# Nanobody design against a TrmB N-terminal domain protein

The target is the transcription regulator TrmB N-terminal domain-containing protein from the TACK group.

Target sequence: MAKAANIKRKIQEEELLQILKEKGPLTRTELMEITGVPRTTLYDKLVKLILKGKVRKVPVKGNGRGRPKVYYEVVS

Starting nanobody, numbered sequentially rather than by an antibody scheme: QVKLQESGGGLVQPGGSLRLSCASSVPLSSLTRLGWYRQAPGKQRELVAGISRRGYTNYADSVKGRFTISRDDAKNTVFLQMNSLTTEDTAVYYCNALLISGGEADDYWGQGTQVTVSS

Folding the sequences together gives this model.
């Protein structure tokens, strides 16, 4: 049976940080695809990591017409 | 400017295999991340596989176990080995390179190569 979009996965901040260390930089959509965690949960954890100085947002060059695109990467 | 050129697409029967190649105009080590995306008609472009500078790979669930991304830094080439193909894999496949510099990201895309899985 498919366990597709019905899975309500949670993630710890440290697990998310490790994914970004290994596989980043990644967008929030890509993190959702990799982890199965809902976009809003990912956002909440990313905000906390950014506030702690462990992750930063990296915007795509240009003036952001339409939907903005942002990569998240670990702060070295 | 990073230029990317895909090759290896074509028509294949269900269950078959194809290997896509993507040649880069710059050393792969100078790029932050490389990947393959695909877009079927009427659908959004979606991630298929990525490979980080450190060599870690990631895959969409729909291709995990069937597709393998790899890189050959000496040849400035990224590969996508696609096995056990189904009609749902039919799409234009795009090579992507991400470069992060000066706090900004830049995405580079190839022109795409068509993969058609059909009996």
């Amino acid at each position: 049976m498919a366990k597709a979009a019905n899975i309500k996965r949670k993630i710890q901040e440290e697990e998310l940080l490790q994914i970004l260390k290994e596989k980043g930089p990644l967008t929030r959509t890509e993190l959702m695809e990799i982890t199965g965690v809902p976009r809003t949960t990912l956002y909440d954890k990313l905000v906390k990591l950014i506030l702690k100085g462990k992750v930063r947002k990296v915007p795509v060059k240009g003036n952001g017409r339409g939907r903005p695109k942002v990569y998240y990467e670990v702060v070295s | 400017q990073v230029k990317l050129q895909e090759s290896g697409g074509g028509l294949v029967q269900p269950g078959g295999s194809l290997r896509l190649s993507c040649a880069s105009s710059v050393p792969l080590s100078s790029l932050t991340r490389l990947g393959w995306y695909r877009q079927a008609p009427g659908k959004q472009r979606e991630l298929v596989a990525g490979i980080s500078r450190r060599g870690y790979t990631n895959y969409a669930d729909s291709v995990k176990g069937r597709f393998t991304i790899s890189r050959d830094d000496a040849k400035n080439t990224v590969f996508l080995q696609m096995n056990s193909l189904t009609t749902e894999d039919t799409a234009v496949y795009y090579c992507n390179a991400l470069l992060i510099s000066g706090g900004e990201a830049d995405d580079y895309w190839g022109q795409g190569t068509q993969v058609t899985v059909s009996s």

All structures and binding effects here come from computation, not measurement.

1. Is the Ala105Pro variant an improvement over the starting binder? Prediction: No, it is a step backward. Ala105, in the binder's CDR3, makes backbone hydrogen bonds with target Pro59 and Lys61 and rests against Val60 and Tyr71. The proline variant has no reliably modelled position on the target. Proline lacks a backbone NH and restricts the chain's shape, which probably disrupts this pairing. The starting design remains the baseline, the best design so far.

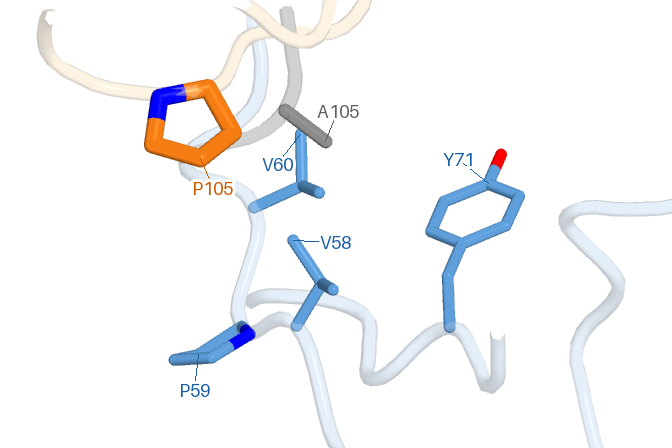
Ala105Pro near target Val58, Pro59, Val60 and Tyr71, with the old side chain gray, the new one orange and target residues blue. In every panel, a dashed line is a polar contact in that particular model; only those that persist from model to model count as bonds in the text.

2. What does Ile100His do to binding? Prediction: It impairs binding. Binder Ile100, also in CDR3, lies against the nonpolar side chains of target Pro25 and Val58. With histidine, the arrangement of the complex is uncertain. A polar ring may be a poor substitute for a branched hydrocarbon on this patch. The change is dropped.

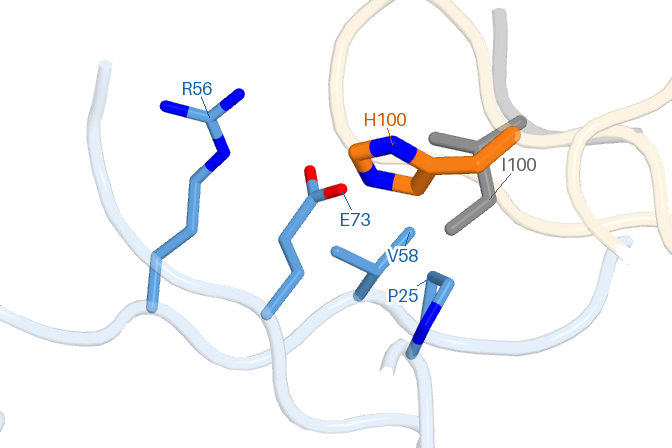
Ile100His, overlaid on the earlier design's pose, near target Pro25, Arg56, Val58 and Glu73.

3. Is it true that Tyr56Ser would impair recognition of the target? Prediction: Not true; recognition improves. In CDR2, binder Tyr56 leans on Glu22 of a target helix. Serine instead hydrogen bonds to that residue's backbone, and the backbone of binder Thr57 gains a bond to target Lys23. The small hydroxyl side chain may let the loop settle against the helix more comfortably. This variant becomes the baseline.

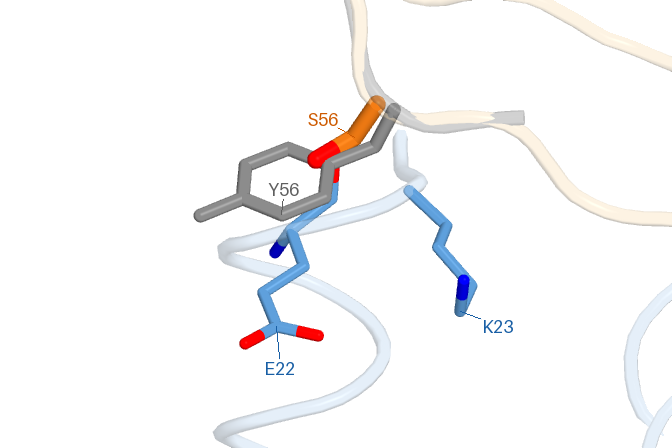
Tyr56Ser beside target Glu22 and Lys23.

4. Could you tell me whether Arg33Leu/Ser52Asp/Leu98Val improves affinity? Prediction: No, affinity drops sharply. In the baseline, CDR1 Arg33 forms a salt bridge with target Glu30 and a hydrogen bond to the Pro25 backbone. CDR2 Ser52 only grazes target Glu22 and Gly24, while CDR3 Leu98 sits against target Pro25 and Tyr71. The variant cannot be placed with confidence. Losing the salt bridge, adding an acid near Glu22 and shortening a nonpolar side chain could each contribute, but their effects are not separated here. None is kept.

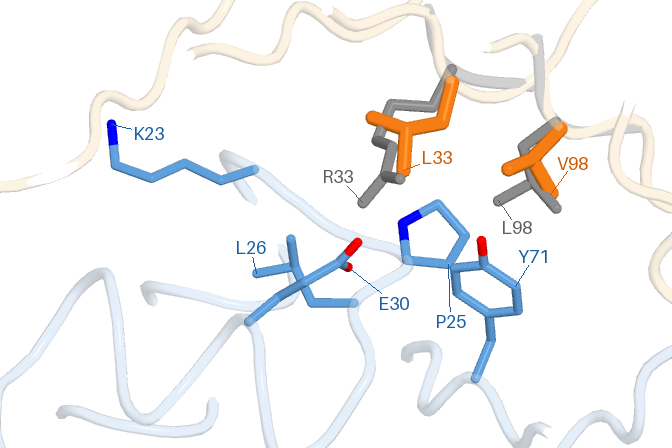
Arg33Leu and Leu98Val, overlaid on the earlier design's pose, near target Lys23, Pro25, Leu26, Glu30 and Tyr71.

5. Does Ala105Pro raise binding now that the baseline carries Ser56? Prediction: It doesn't; it lowers it greatly. Binder Ala105 still pairs with the backbone of target Pro59 and Lys61 and touches Val60 and Tyr71, and proline again leaves the binding geometry unresolved. The gain in CDR2 apparently cannot make up for disturbing this stretch of CDR3. Alanine stays.

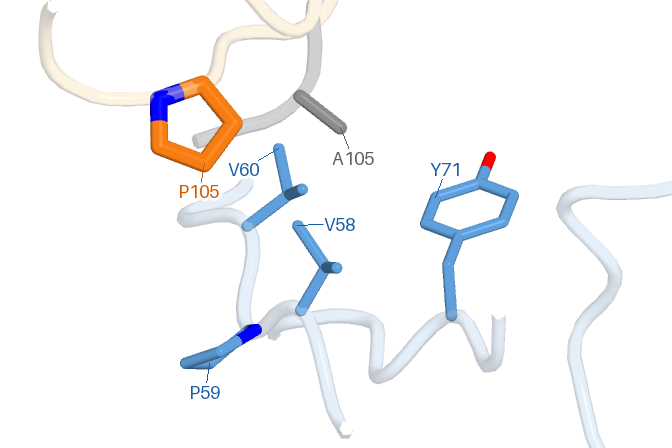
Ala105Pro in the Ser56 design, near target Val58, Pro59, Val60 and Tyr71.

6. Is the Asn58Phe variant an improvement over the baseline? Prediction: Yes, an improvement. Binder Asn58, in CDR2, touches target Lys23 and Ile34. Phenylalanine keeps both and also reaches Leu26, so its ring plausibly covers a nonpolar patch formed by leucine, isoleucine and the lysine's hydrocarbon stem. In the binder's framework, Glu46 no longer sits close to the like-charged target Glu33, while Tyr37 and Leu47 give up packing against target Glu30 and Ile34, respectively. Phe58 is carried forward.

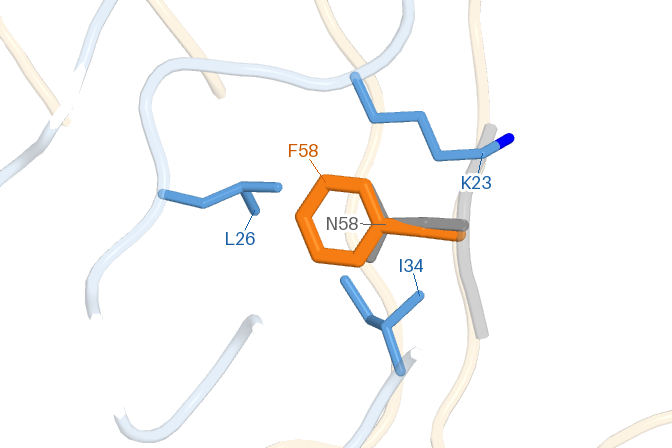
Asn58Phe among target Lys23, Leu26 and Ile34.

7. How does Asp107Glu affect binding? Prediction: It enhances binding. Binder Asp107, in CDR3, forms a salt bridge with target Lys69 and both hydrogen bonds to and rests on Tyr71. Glutamate preserves all of this and adds packing against Val60 and Lys69. Its extra methylene seems to supply nonpolar contact while keeping the charge within reach of its partners. Glu107 joins the baseline.

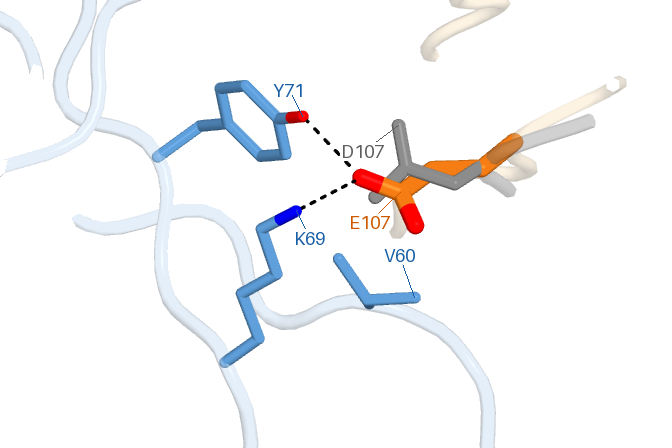
Asp107Glu beside target Val60, Lys69 and Tyr71.

8. Would Thr32Ser impair recognition of the target? Prediction: No, recognition stays about steady. Binder Thr32, in CDR1, rests on target Pro25. Serine, lacking the methyl group, only brushes that ring, but neighboring binder Arg33 now packs against it, which may offset the loss. The baseline keeps threonine.

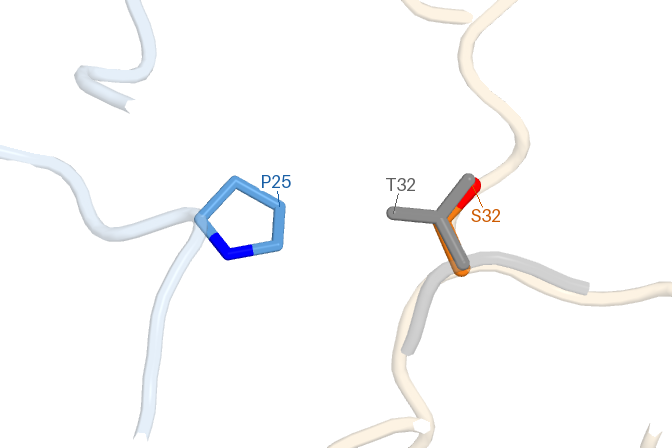
Thr32Ser next to target Pro25.

9. Could you tell me whether Thr32Asn improves affinity? Prediction: No, affinity is essentially steady. Asparagine also gives up most of threonine's contact with target Pro25. Elsewhere, binder Ser52 gains a hydrogen bond to the target Glu22 backbone and contact with Lys23, and the binder Thr57 backbone bonds to Lys23, without net benefit. Together with the serine result, this suggests that close packing at position 32 matters little. The baseline is unchanged.

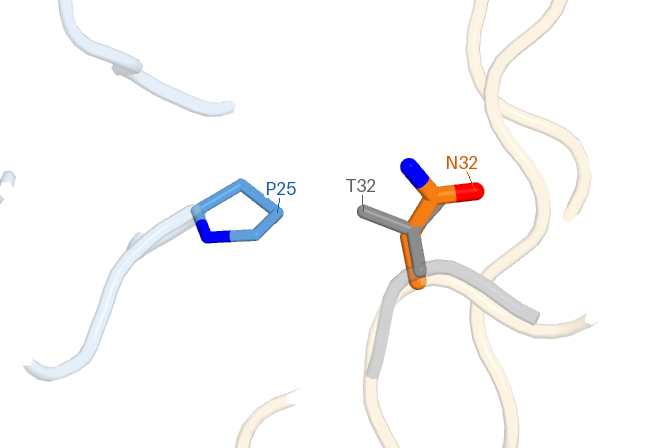
Thr32Asn next to target Pro25.

10. Does Phe58Val raise binding? Prediction: It doesn't; it lowers it. Valine still touches target Lys23 and Ile34 but falls short of Leu26, and binder Glu46 is again close to the negatively charged target Glu33. Binder Thr57 gains its backbone bond to Lys23, evidently too little to compensate. Being nonpolar seems insufficient at position 58 without the ring's reach. Phenylalanine stays.

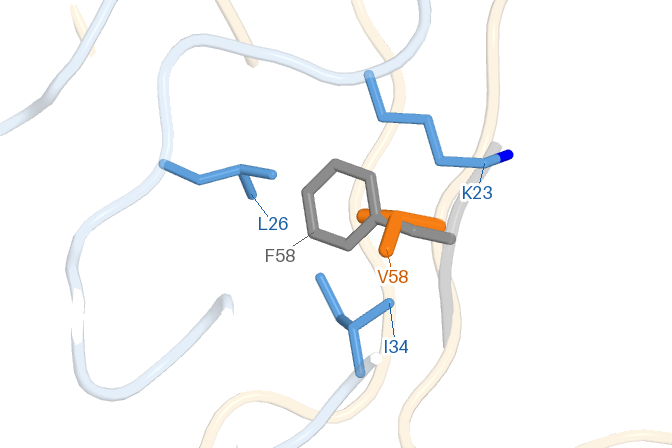
Phe58Val among target Lys23, Leu26 and Ile34.

11. Is the Arg33Ala variant an improvement over the baseline? Prediction: No, it is a large step backward. Alanine can supply neither the salt bridge to target Glu30 nor the side-chain hydrogen bond to the Pro25 backbone, and no dependable model of the complex emerges. This single change points to binder Arg33 as an anchor, and suggests that its removal could have been enough to sink variant 4. Arginine is retained.

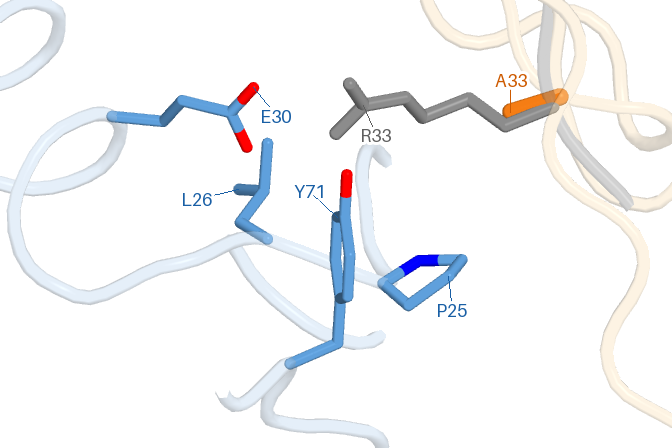
Arg33Ala, overlaid on the earlier design's pose, near target Pro25, Leu26, Glu30 and Tyr71.

12. What does Leu98Tyr do to binding? Prediction: It severely impairs binding. Binder Leu98 lies against target Pro25 and Tyr71. Tyrosine keeps the Tyr71 contact but hydrogen bonds to the Pro25 backbone, while binder Arg33 loses its own bond to that backbone. The bulkier side chain may be competing with the anchoring arginine, and a gained backbone bond from binder Thr57 to target Lys23 does not rescue it. The change is discarded.

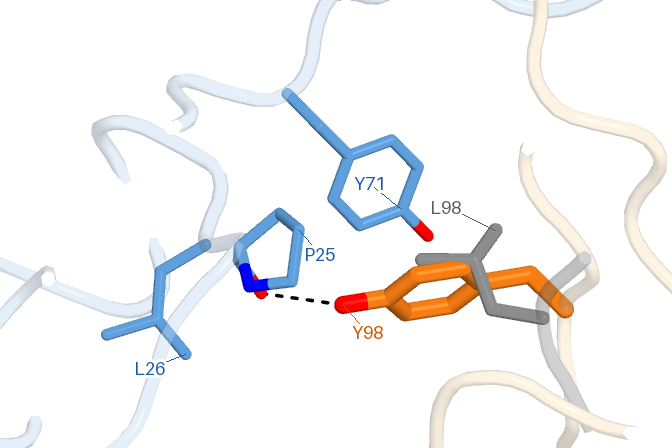
Leu98Tyr near target Pro25, Leu26 and Tyr71.

13. Is it true that Ala105Val would impair recognition? Prediction: Not true; recognition stays about level. Unlike proline, valine preserves the backbone bonds to target Pro59 and Lys61, and it extends the packing on Val60 to Val58, Pro59 and Tyr71. Binder Ser52 also gains contact with target Glu22 and Lys23. However, binder Leu98 loses touch with target Pro25, and binder Asp106 loses its salt bridge to Lys61. Gains and losses appear to cancel, and the baseline keeps alanine.

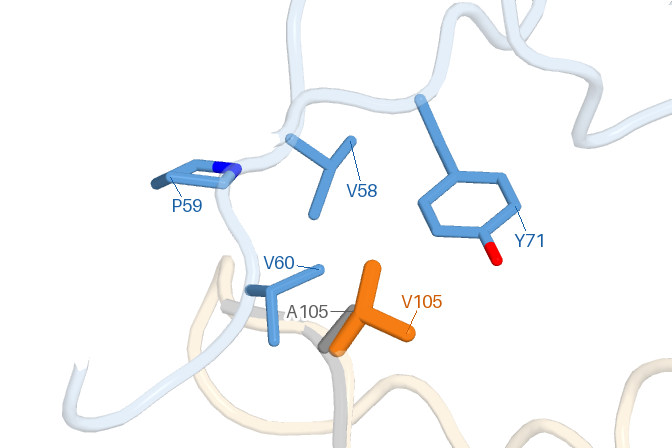
Ala105Val against target Val58, Pro59, Val60 and Tyr71.

14. Could you tell me whether Ser56His/Leu98Ile/Asp106Lys improves affinity? Prediction: Yes, affinity improves. His56 packs against target Glu22 in place of serine's hydrogen bond, and binder Ser52 now bonds to the Glu22 backbone and touches Lys23. Ile98 keeps target Tyr71 but leaves Pro25, against which binder Arg33 now packs. In CDR3, Lys106 gives up aspartate's packing and salt bridge with target Lys61 and finds no lasting partner. These trades do not clearly explain the gain, and no single change can be credited. All three enter the baseline.

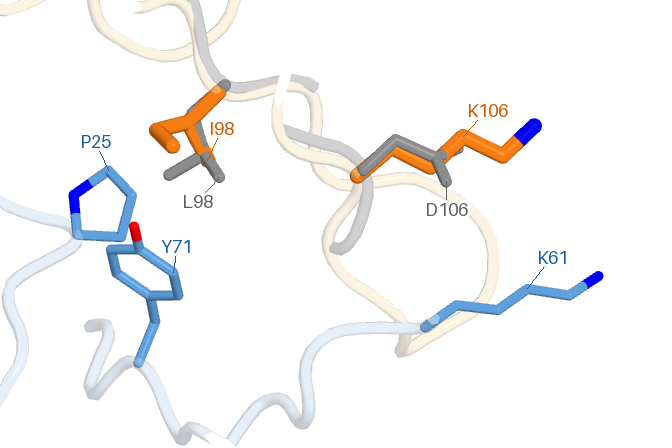
Leu98Ile and Asp106Lys, with target Pro25, Lys61 and Tyr71.

15. Does Ala105Ser raise binding? Prediction: It doesn't; it lowers it. Serine keeps the backbone bond to target Lys61 and contact with Val60, but loses the Pro59 bond and the Tyr71 contact. Binder Glu107 stops packing on target Val60 and Tyr71, and binder Ile100 leaves Glu73. New contacts from binder Arg53 to target Gly24 and Glu73, and from binder Ile98 to Val60, do not make up for this. A hydroxyl may fit poorly on this largely nonpolar surface. Alanine stays.

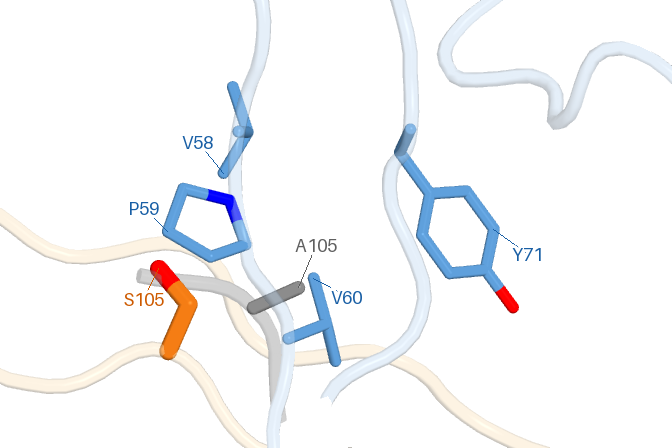
Ala105Ser near target Val58, Pro59, Val60 and Tyr71.

16. Is the Phe58Ile variant an improvement over the baseline? Prediction: No, it is a major step backward. Like valine, isoleucine touches target Lys23 and Ile34 but misses Leu26. Binder Ser52 loses its contacts with target Glu22 and Lys23, and binder Arg33 its packing on Pro25, although binder Thr57 gains the backbone bond to Lys23. Both branched replacements suggest that this patch needs the ring's size and shape. Phenylalanine is kept.

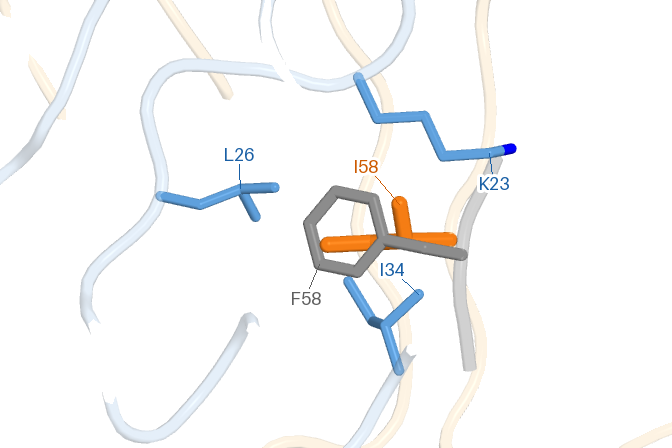
Phe58Ile among target Lys23, Leu26 and Ile34.

The best design overall is variant 14, which differs from the start by Tyr56His/Asn58Phe/Leu98Ile/Asp106Lys/Asp107Glu. It is predicted to bind far better than the starting nanobody, with moderate confidence in the modelled interface.

Final sequence: QVKLQESGGGLVQPGGSLRLSCASSVPLSSLTRLGWYRQAPGKQRELVAGISRRGHTFYADSVKGRFTISRDDAKNTVFLQMNSLTTEDTAVYYCNAILISGGEAKEYWGQGTQVTVSS

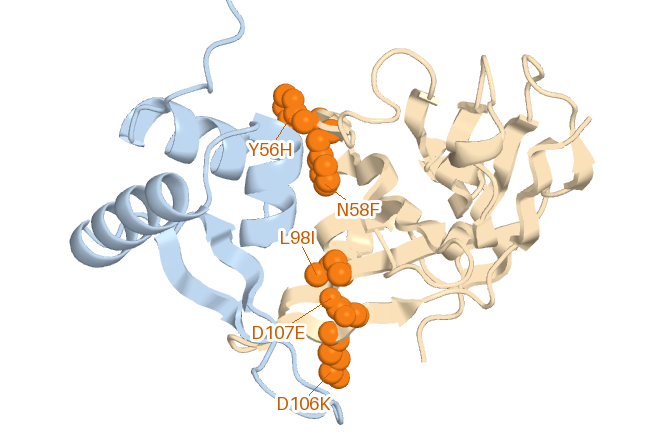
The final complex, with the target pale blue, the binder pale orange and the side chains that differ from the start as orange spheres.

For this target, the predictions favor a binder with arginine at 33 to engage target Glu30 and the Pro25 backbone, and an aromatic ring at 58 to span target Lys23, Leu26 and Ile34. In CDR3, they favor an aliphatic residue at 98 against target Tyr71, isoleucine at 100 against Pro25 and Val58, and glutamate at 107 to reach Lys69, Tyr71 and Val60. Position 105 does best with a small nonpolar residue, alanine or valine, whose backbone can pair with target Pro59 and Lys61.

Binder position 32 tolerates serine or asparagine. At 56, serine is favored over tyrosine, while histidine there and lysine at 106 are supported only in combination with Ile98. The predictions argue against removing Arg33, shrinking Phe58 to valine or isoleucine, crowding position 98 with tyrosine, placing histidine at 100, and using proline or serine at 105.